The target is a bacterial DUF1810 domain-containing protein.

Target sequence: MRSDGFDLERFVSAQADSYQRVLAELTGGKKQSHWMWYIFPQIAGLGRSDMAQRYAIQSLAEAVAYRQHPILGPRLLTCCGLVVAVEGKTALEILGSGIDVQKFQSSMTLFALTADGESVFSAALDNYFAGEADTQTLVLLRK

Starting minibinder sequence: QPPSAFEQLKQAFEQLAQRLEQAPNPEEAKELLEASEDEAAELFRQMSPEEQVEMRLYFAQRFAPRREMRELFKRIIREAQQQ

Computed backbone of the complex, before any changes:
Amino acid sequence: MRSDGFDLERFVSAQADSYQRVLAELTGGKKQSHWMWYIFPQIAGLGRSDMAQRYAIQSLAEAVAYRQHPILGPRLLTCCGLVVAVEGKTALEILGSGIDVQKFQSSMTLFALTADGESVFSAALDNYFAGEADTQTLVLLRK
Amino acid sequence: QPPSAFEQLKQAFEQLAQRLEQAPNPEEAKELLEASEDEAAELFRQMSPEEQVEMRLYFAQRFAPRREMRELFKRIIREAQQQ
Repeated sequence: MRSDGFDLERFVSAQADSYQRVLAELTGGKKQSHWMWYIFPQIAGLGRSDMAQRYAIQSLAEAVAYRQHPILGPRLLTCCGLVVAVEGKTALEILGSGIDVQKFQSSMTLFALTADGESVFSAALDNYFAGEADTQTLVLLRK
Repeated sequence: QPPSAFEQLKQAFEQLAQRLEQAPNPEEAKELLEASEDEAAELFRQMSPEEQVEMRLYFAQRFAPRREMRELFKRIIREAQQQ
């Protein structure tokens, strides 16, 4: 039974066996395995793969529910906080590919909209993207 | 048994966060942050690499939502690396 009308359990399940590895990689300042889709989710309509579609966030309402989730919300804050605290590296150096950097910008744009004012998500945009939002995410959210 | 550098820094962050919430204006908050920075950097520098990883995780889990704490920690890490 979904308490909020969204299937957020798909994220909890995807993270169950991988989250400790995610933490280890991010505290080391370098992503080394494949987890972007369900650790830093982005709005639906950006990716075409089965993984991208399975873990796409369908709406701002779902992003808000994700942020308020007692497991997923704190995990997202922690992971973003770890990225922002890496000194001396670009997003490309931390995340390893331009595709993952784009996904990160898209995810931070989405989740920054779930906060009133400054957040760790807007700090990530400031640190790594000169404060620029992902325009495609904003377009998709307005439709 | 005396507290480790890790436990001292953890306690310092918790006390600072509480004092920042109680600070009556931005100037006193700024003074609190500046007063804490050098001692915190020295404690962080004294930690083993494994302890520094653990501190980064603790800090993110506890303070990622807090802008002034995030900014302080970034300065602490930068300062610790310079010496």

All structures and binding effects described here are model predictions, not experimental results.

Trial 1. What does valine in place of Ala60, in the binder's third helix, do to the starting design?

Prediction: The modelled interaction gets weaker. Ala60 rests against the target's Thr78 and Leu82, and valine keeps both neighbours while also reaching Gly81. The extra contact brings no benefit, possibly because a branched side chain is too bulky where the two helices meet. The starting design remains the reference, meaning the best design so far, on which each new trial is built.

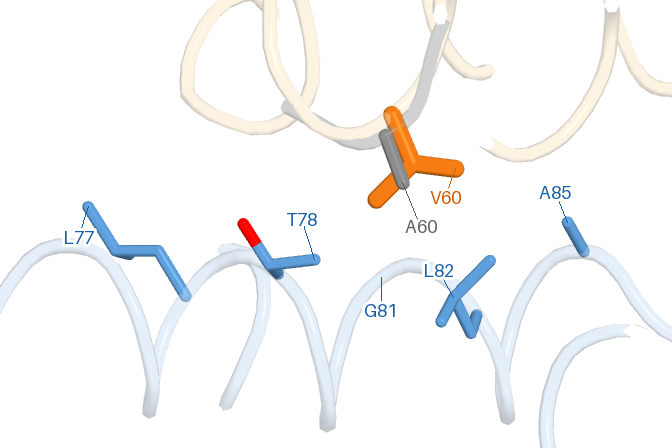
Valine in place of binder Ala60, with the old side chain in gray, the new one in orange, and target Leu77, Thr78, Gly81, Leu82 and Ala85 in blue. Only one of the repeated predictions is pictured each time, with dashes for its possible hydrogen bonds; the text follows the consensus of the predictions, so the two can differ.

Trial 2. How does the binder fare with alanine in place of Arg56, also in the third helix?

Prediction: Predicted affinity decreases sharply. In the reference, Arg56 forms a hydrogen bond to the backbone of the target's Ala85. With alanine, the binder cannot be placed on the target with confidence. A methyl group has neither arginine's reach nor its charged, hydrogen-bonding tip, and either loss could matter. Arg56 stays.

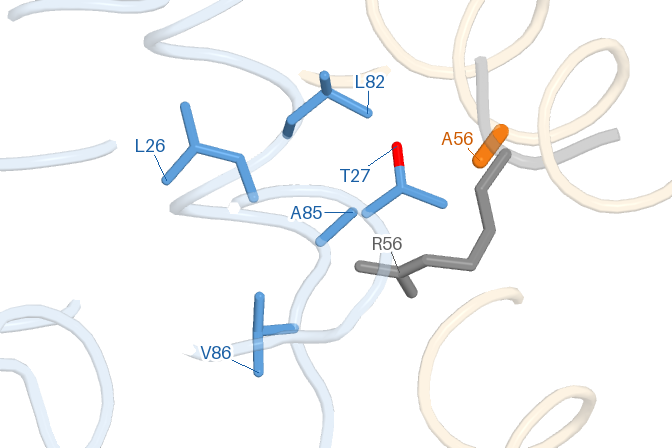
Alanine in place of binder Arg56, shown with target Leu26, Thr27, Leu82, Ala85 and Val86.

Trial 3. What happens with asparagine in place of Arg67, in the binder's fourth helix?

Prediction: The predicted effect is strongly negative. Arg67 lies against the target's Glu118, whereas the asparagine variant has no reliable bound arrangement. A long, positive side chain plausibly suits this acidic neighbour better than a short, neutral one. The reference is unchanged.

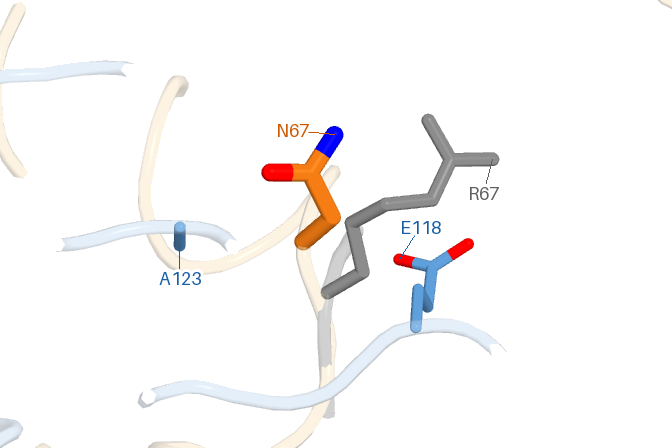
Asparagine in place of binder Arg67, shown with target Glu118 and Ala123.

Trial 4. What is the effect of asparagine in place of Ala60, in the binder's third helix?

Prediction: This substitution is predicted to diminish binding greatly. Alanine's fit against target Thr78 and Leu82 gives way to an uncertain placement of the whole binder. Together with the valine result, this suggests that the position has little spare room. Asparagine may pay an added price for burying a polar amide beside a leucine. Ala60 is kept.

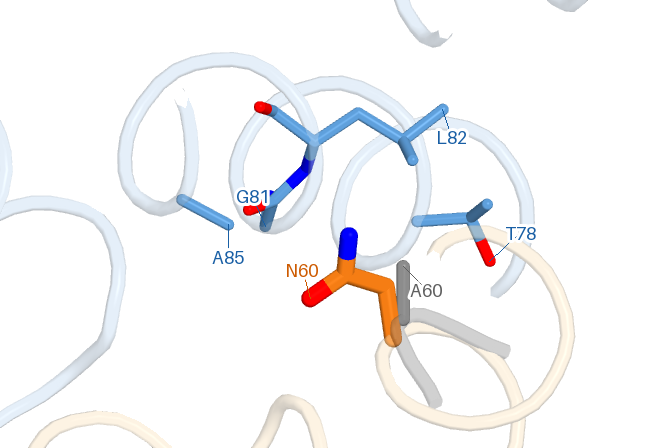
Asparagine in place of binder Ala60, with the variant laid onto the earlier design's pose beside target Thr78, Gly81, Leu82 and Ala85.

Trial 5. What follows from asparagine in place of Arg56, in the binder's third helix?

Prediction: Predicted affinity decreases, though less steeply than with alanine. Again no dependable pose emerges, so nothing can be seen to replace arginine's hydrogen bond to the backbone of target Ala85. Asparagine can donate hydrogen bonds too, which suggests that polarity alone is insufficient and that length or positive charge matters. The reference keeps arginine.

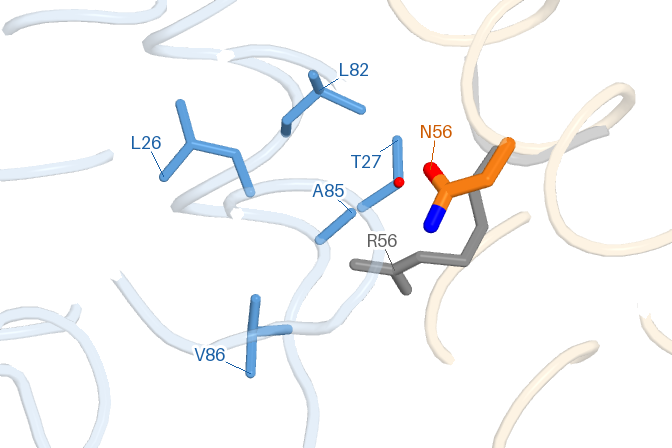
Asparagine in place of binder Arg56, shown with target Leu26, Thr27, Leu82, Ala85 and Val86.

Trial 6. How does the binder respond to alanine in place of Pro26, in its second helix, together with isoleucine in place of Leu57, in its third?

Prediction: The modelled interaction gets stronger. Position 26 makes no lasting contact with the target as either residue. At position 57, leucine leans on target Leu23, while isoleucine meets Thr27 instead, and the binder's Ala60 gains a contact with target Gly81.

Isoleucine is similarly hydrophobic but branches closer to the backbone, which may let the helix settle differently. Alanine could also affect the binder's own fold, and neither substitution is tested alone, so the credit cannot be assigned. Both pass into the new reference.

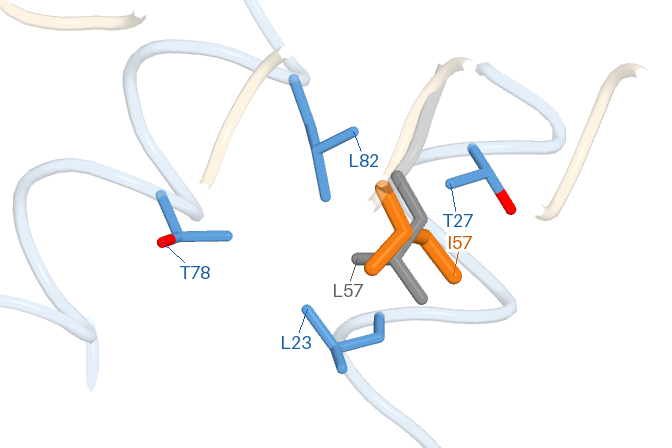
Isoleucine in place of binder Leu57, shown with target Leu23, Thr27, Thr78 and Leu82.

Trial 7. What does methionine in place of Val53 do in the binder's third helix?

Prediction: It is predicted to boost binding. Both valine and methionine sit against the target's Thr27, so a change of partners does not explain the gain. The longer, more flexible methionine may mould itself better to that surface, and it generally suits a helix better than valine does. Met53 is carried forward.

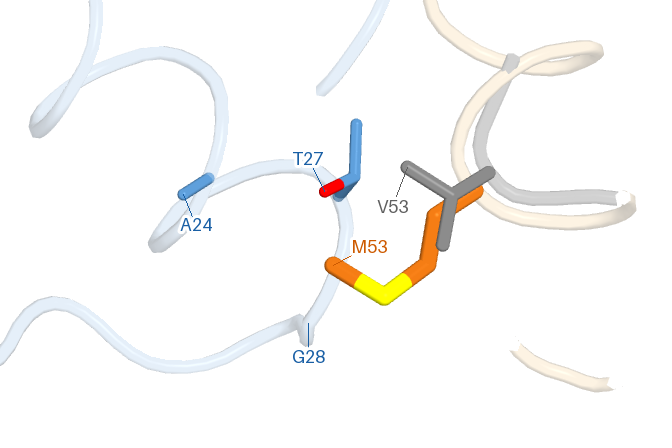
Methionine in place of binder Val53, shown with target Ala24, Thr27 and Gly28.

Trial 8. What comes of arginine in place of Gln61, further along the same binder helix?

Prediction: The modelled interaction gets much weaker. Glutamine contacts target Thr78, whereas arginine lies against Pro74. Elsewhere, binder Arg56 loses its hydrogen bond to the backbone of target Ala85, Ile57 leaves target Thr27, and Arg67 leaves target Glu118.

There are new contacts as well: binder Met53 reaches target Leu23, and binder Lys74 touches target Ala85 and hydrogen bonds to the backbone of Val84. The larger, charged side chain seems to shift the interface into a poorer overall fit. Gln61 stays.

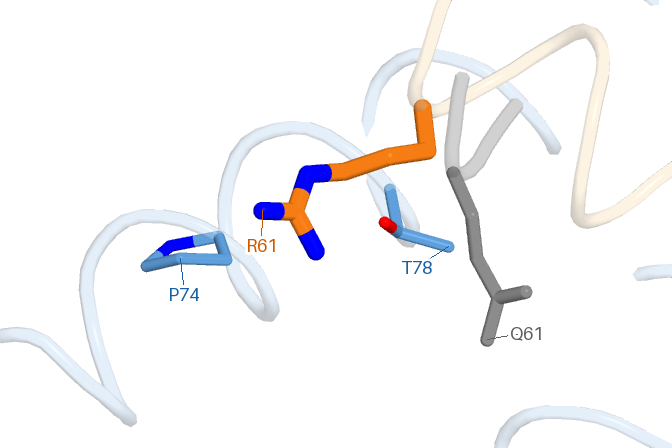
Arginine in place of binder Gln61, shown with target Pro74 and Thr78.

Trial 9. What happens with alanine in place of Pro65, in the loop between the binder's third and fourth helices?

Prediction: Predicted affinity increases. Proline only grazes the target's Leu77, while alanine nestles against Val120. Binder Met53 now reaches target Leu23, Gln61 forms a hydrogen bond with target Thr78, and Ala64 meets target Gly81. In exchange, binder Arg56 gives up its hydrogen bond to the backbone of target Ala85, Ala60 parts from target Thr78, and Arg67 parts from target Glu118.

Removing proline's rigid ring probably lets the loop and its flanking helices reseat, bringing small nonpolar side chains onto the target. This variant becomes the reference.

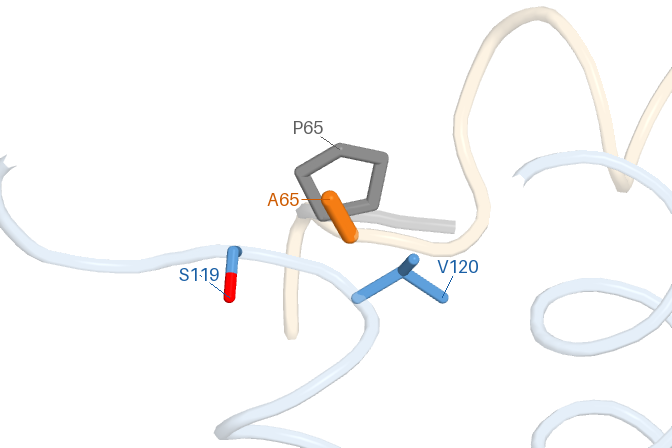
Alanine in place of binder Pro65, with the old binder laid onto the new pose beside target Ser119 and Val120.

Trial 10. What is the effect of lysine in place of Gln81, near the end of the binder's fourth helix?

Prediction: Predicted affinity is essentially unchanged. Glutamine only brushes the target's Glu87, and lysine forms a salt bridge with it. An ion pair at the edge of an interface often yields little, because both charges are already well served by water, and that may be the case here. The substitution is not adopted.

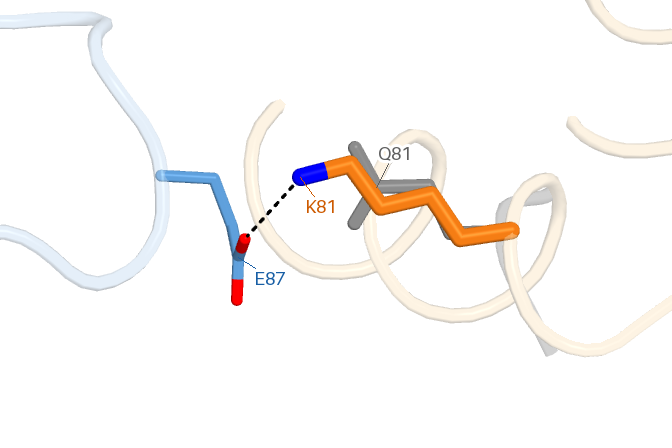
Lysine in place of binder Gln81, shown with target Glu87.

Trial 11. How does methionine in place of Arg70, in the binder's fourth helix, play out?

Prediction: A large decrease in affinity is predicted. In the current reference, Arg70 lies along the target's Val84. Methionine contacts Gly81 and Ala85 instead, while binder Ala64, Ala65 and Lys74 lose their respective contacts with target Gly81, Val120 and Glu87. The nonpolar replacement appears to find a spot of its own at the cost of unseating the nearby loop. Arg70 is retained.

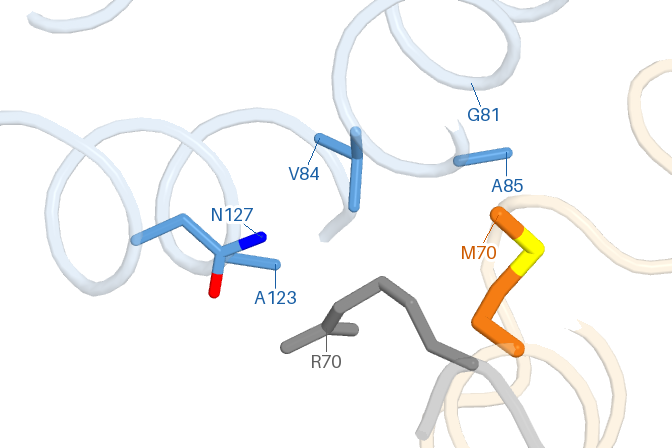
Methionine in place of binder Arg70, shown with target Gly81, Val84, Ala85, Ala123 and Asn127.

Trial 12. What results from arginine in place of Pro24, in a binder loop, combined with lysine in place of Gln81, in the fourth helix?

Prediction: The predicted effect is negative. Lys81 again turns a marginal contact with target Glu87 into a salt bridge, and position 24 has no steady partner on the target before or after. Because Lys81 alone makes little difference, the decline points to Arg24, at least in this pairing. Proline may help shape the binder's loop, but the contacts offer no explanation. Neither substitution is kept.

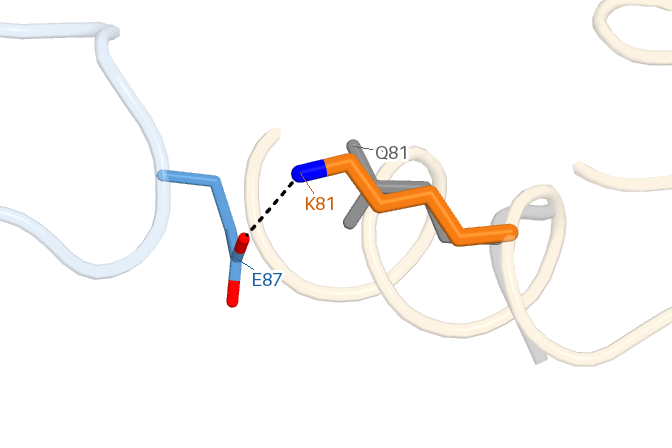
Lysine in place of binder Gln81, one of this trial's paired substitutions, shown with target Glu87.

Trial 13. What does leucine in place of Ala41 do in the binder's second helix?

Prediction: Leucine is predicted to diminish binding markedly. Neither residue has a persistent contact with the target, yet binder Met53, Phe73 and Ile77 lose their respective contacts with target Leu23, Ala85 and Glu87. One reading is that the larger side chain crowds the binder's own helices and displaces those that face the target. The reference keeps Ala41.

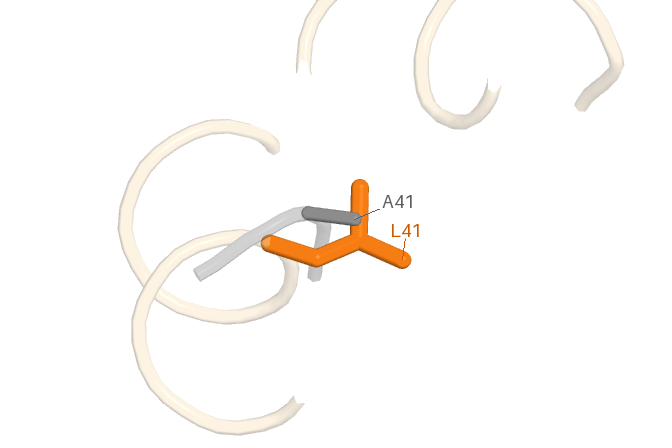
Leucine in place of binder Ala41, with no target residue close enough to be drawn.

Trial 14. How does the binder fare with glutamate in place of Ser4, in its opening loop, and lysine in place of Glu34, in its second helix?

Prediction: The modelled interaction stays about as strong as before. Neither position engages the target steadily, with either the old or the new side chain. These changes of charge probably lie too far from the interface to matter, although opposing effects could cancel. Both are left behind.

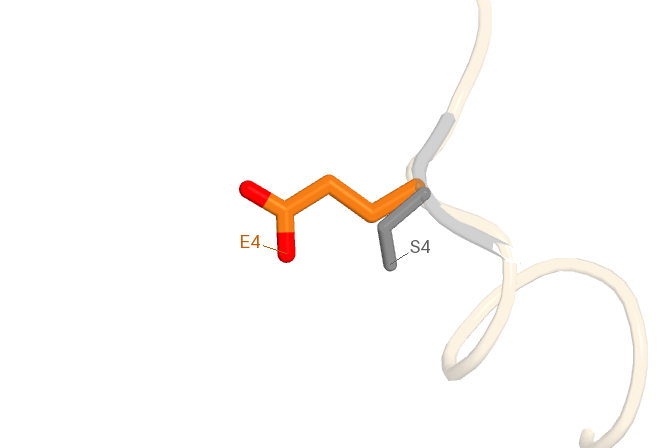
Glutamate in place of binder Ser4, with no target residue near enough to appear.

Trial 15. What happens with lysine in place of Arg56, in the binder's third helix?

Prediction: The predicted effect is roughly neutral. In this reference, Arg56 rests on target Thr27. Lysine preserves that contact and adds a hydrogen bond to the same residue's backbone, while binder Phe73 loses touch with target Ala85. Lysine shares the length and positive charge that alanine and asparagine lack, which may be why it is tolerated, although those two were tried in the starting design. Arg56 remains.

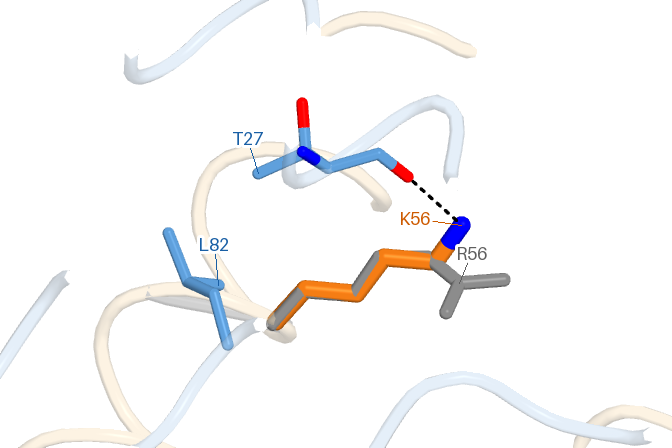
Lysine in place of binder Arg56, shown with target Thr27 and Leu82.

Trial 16. What follows from glycine in place of Ile57, in the binder's third helix, together with phenylalanine in place of Ala64, in the loop after it?

Prediction: Predicted affinity decreases steeply. In the reference, Ile57 spans target Thr27 and Leu82, and Ala64 sits against target Gly81. The variant yields no trustworthy pose. Glycine removes a hydrophobic side chain and tends to loosen a helix, while phenylalanine puts a large ring where a methyl group fitted. Either or both could be responsible, and neither is carried forward.

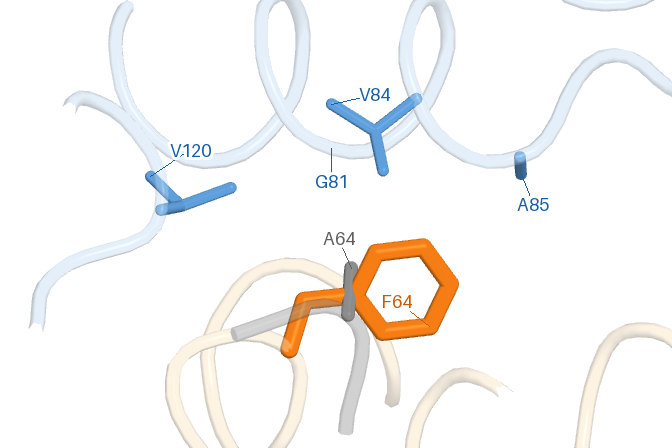
Phenylalanine in place of binder Ala64, shown with target Gly81, Val84, Ala85 and Val120.

Trial 17. What is the effect of arginine in place of Gln46, in the binder's second helix?

Prediction: There is no appreciable change in predicted affinity. Neither glutamine nor arginine holds a contact with the target, so the added charge presumably has nothing there to act on. The reference stands.

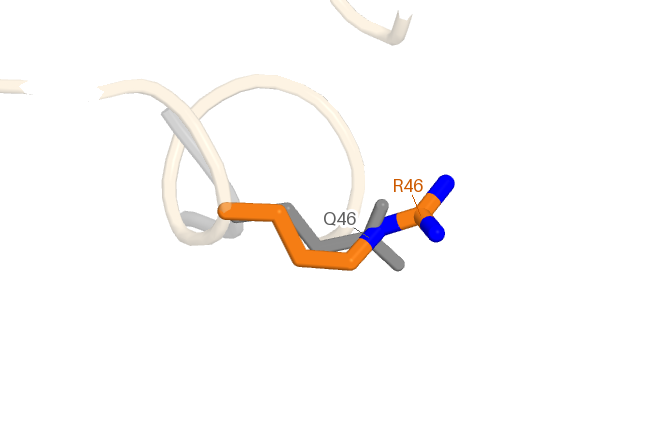
Arginine in place of binder Gln46, with no target residue close enough to be shown.

The best design overall is the reference established in trial 9. It carries alanine in place of Pro26, methionine in place of Val53, isoleucine in place of Leu57 and alanine in place of Pro65. Its modelled interaction is far stronger than that of the starting design, and its interface is predicted with confidence.

Final minibinder sequence: QPPSAFEQLKQAFEQLAQRLEQAPNAEEAKELLEASEDEAAELFRQMSPEEQMEMRIYFAQRFAARREMRELFKRIIREAQQQ

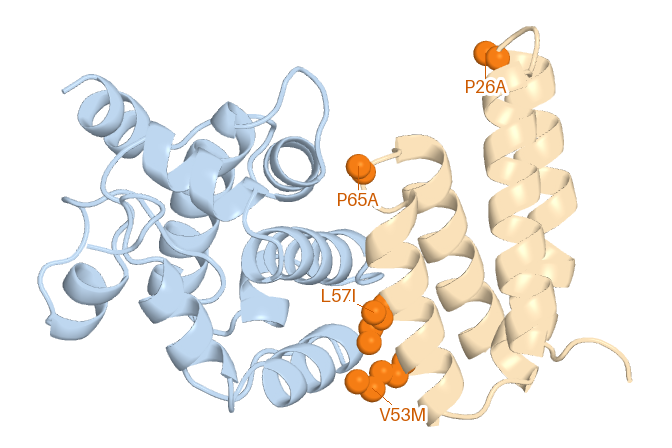
The whole final complex, with the target in pale blue, the binder in pale orange, and the side chains that differ from the start as orange spheres.

For this target, the predictions favor hydrophobic side chains on the binder's third helix, with Met53 covering target Leu23, Ala24 and Thr27, and Ile57 bridging target Thr27 and Leu82. Beside them, binder position 56 does best with a long, positive residue, either arginine or lysine, and Gln61 supplies a hydrogen bond to target Thr78. Small side chains are favored where the binder draws close: alanine at positions 60 and 64 against target Gly81, and at position 65 against target Val120.

On the fourth helix, the favored design keeps Arg70 on target Val84 and the aromatic Phe73 on target Ala85. Binder Lys74 hydrogen bonds to the backbone of target Val84 and joins Ile77 and Arg78 around target Glu87, with Arg78 forming a salt bridge. Of these binder positions, only 70 is tested by substitution.

The predictions argue against larger residues at binder positions 41 and 60, short ones at 56, arginine at 61, methionine at 70, and glycine at 57 paired with phenylalanine at 64. Arginine at 24 also looks unfavorable, as does asparagine at 67 in the starting design. They give little reason to add a further salt bridge to target Glu87, and they favor judging each new contact by what happens to the rest of the interface.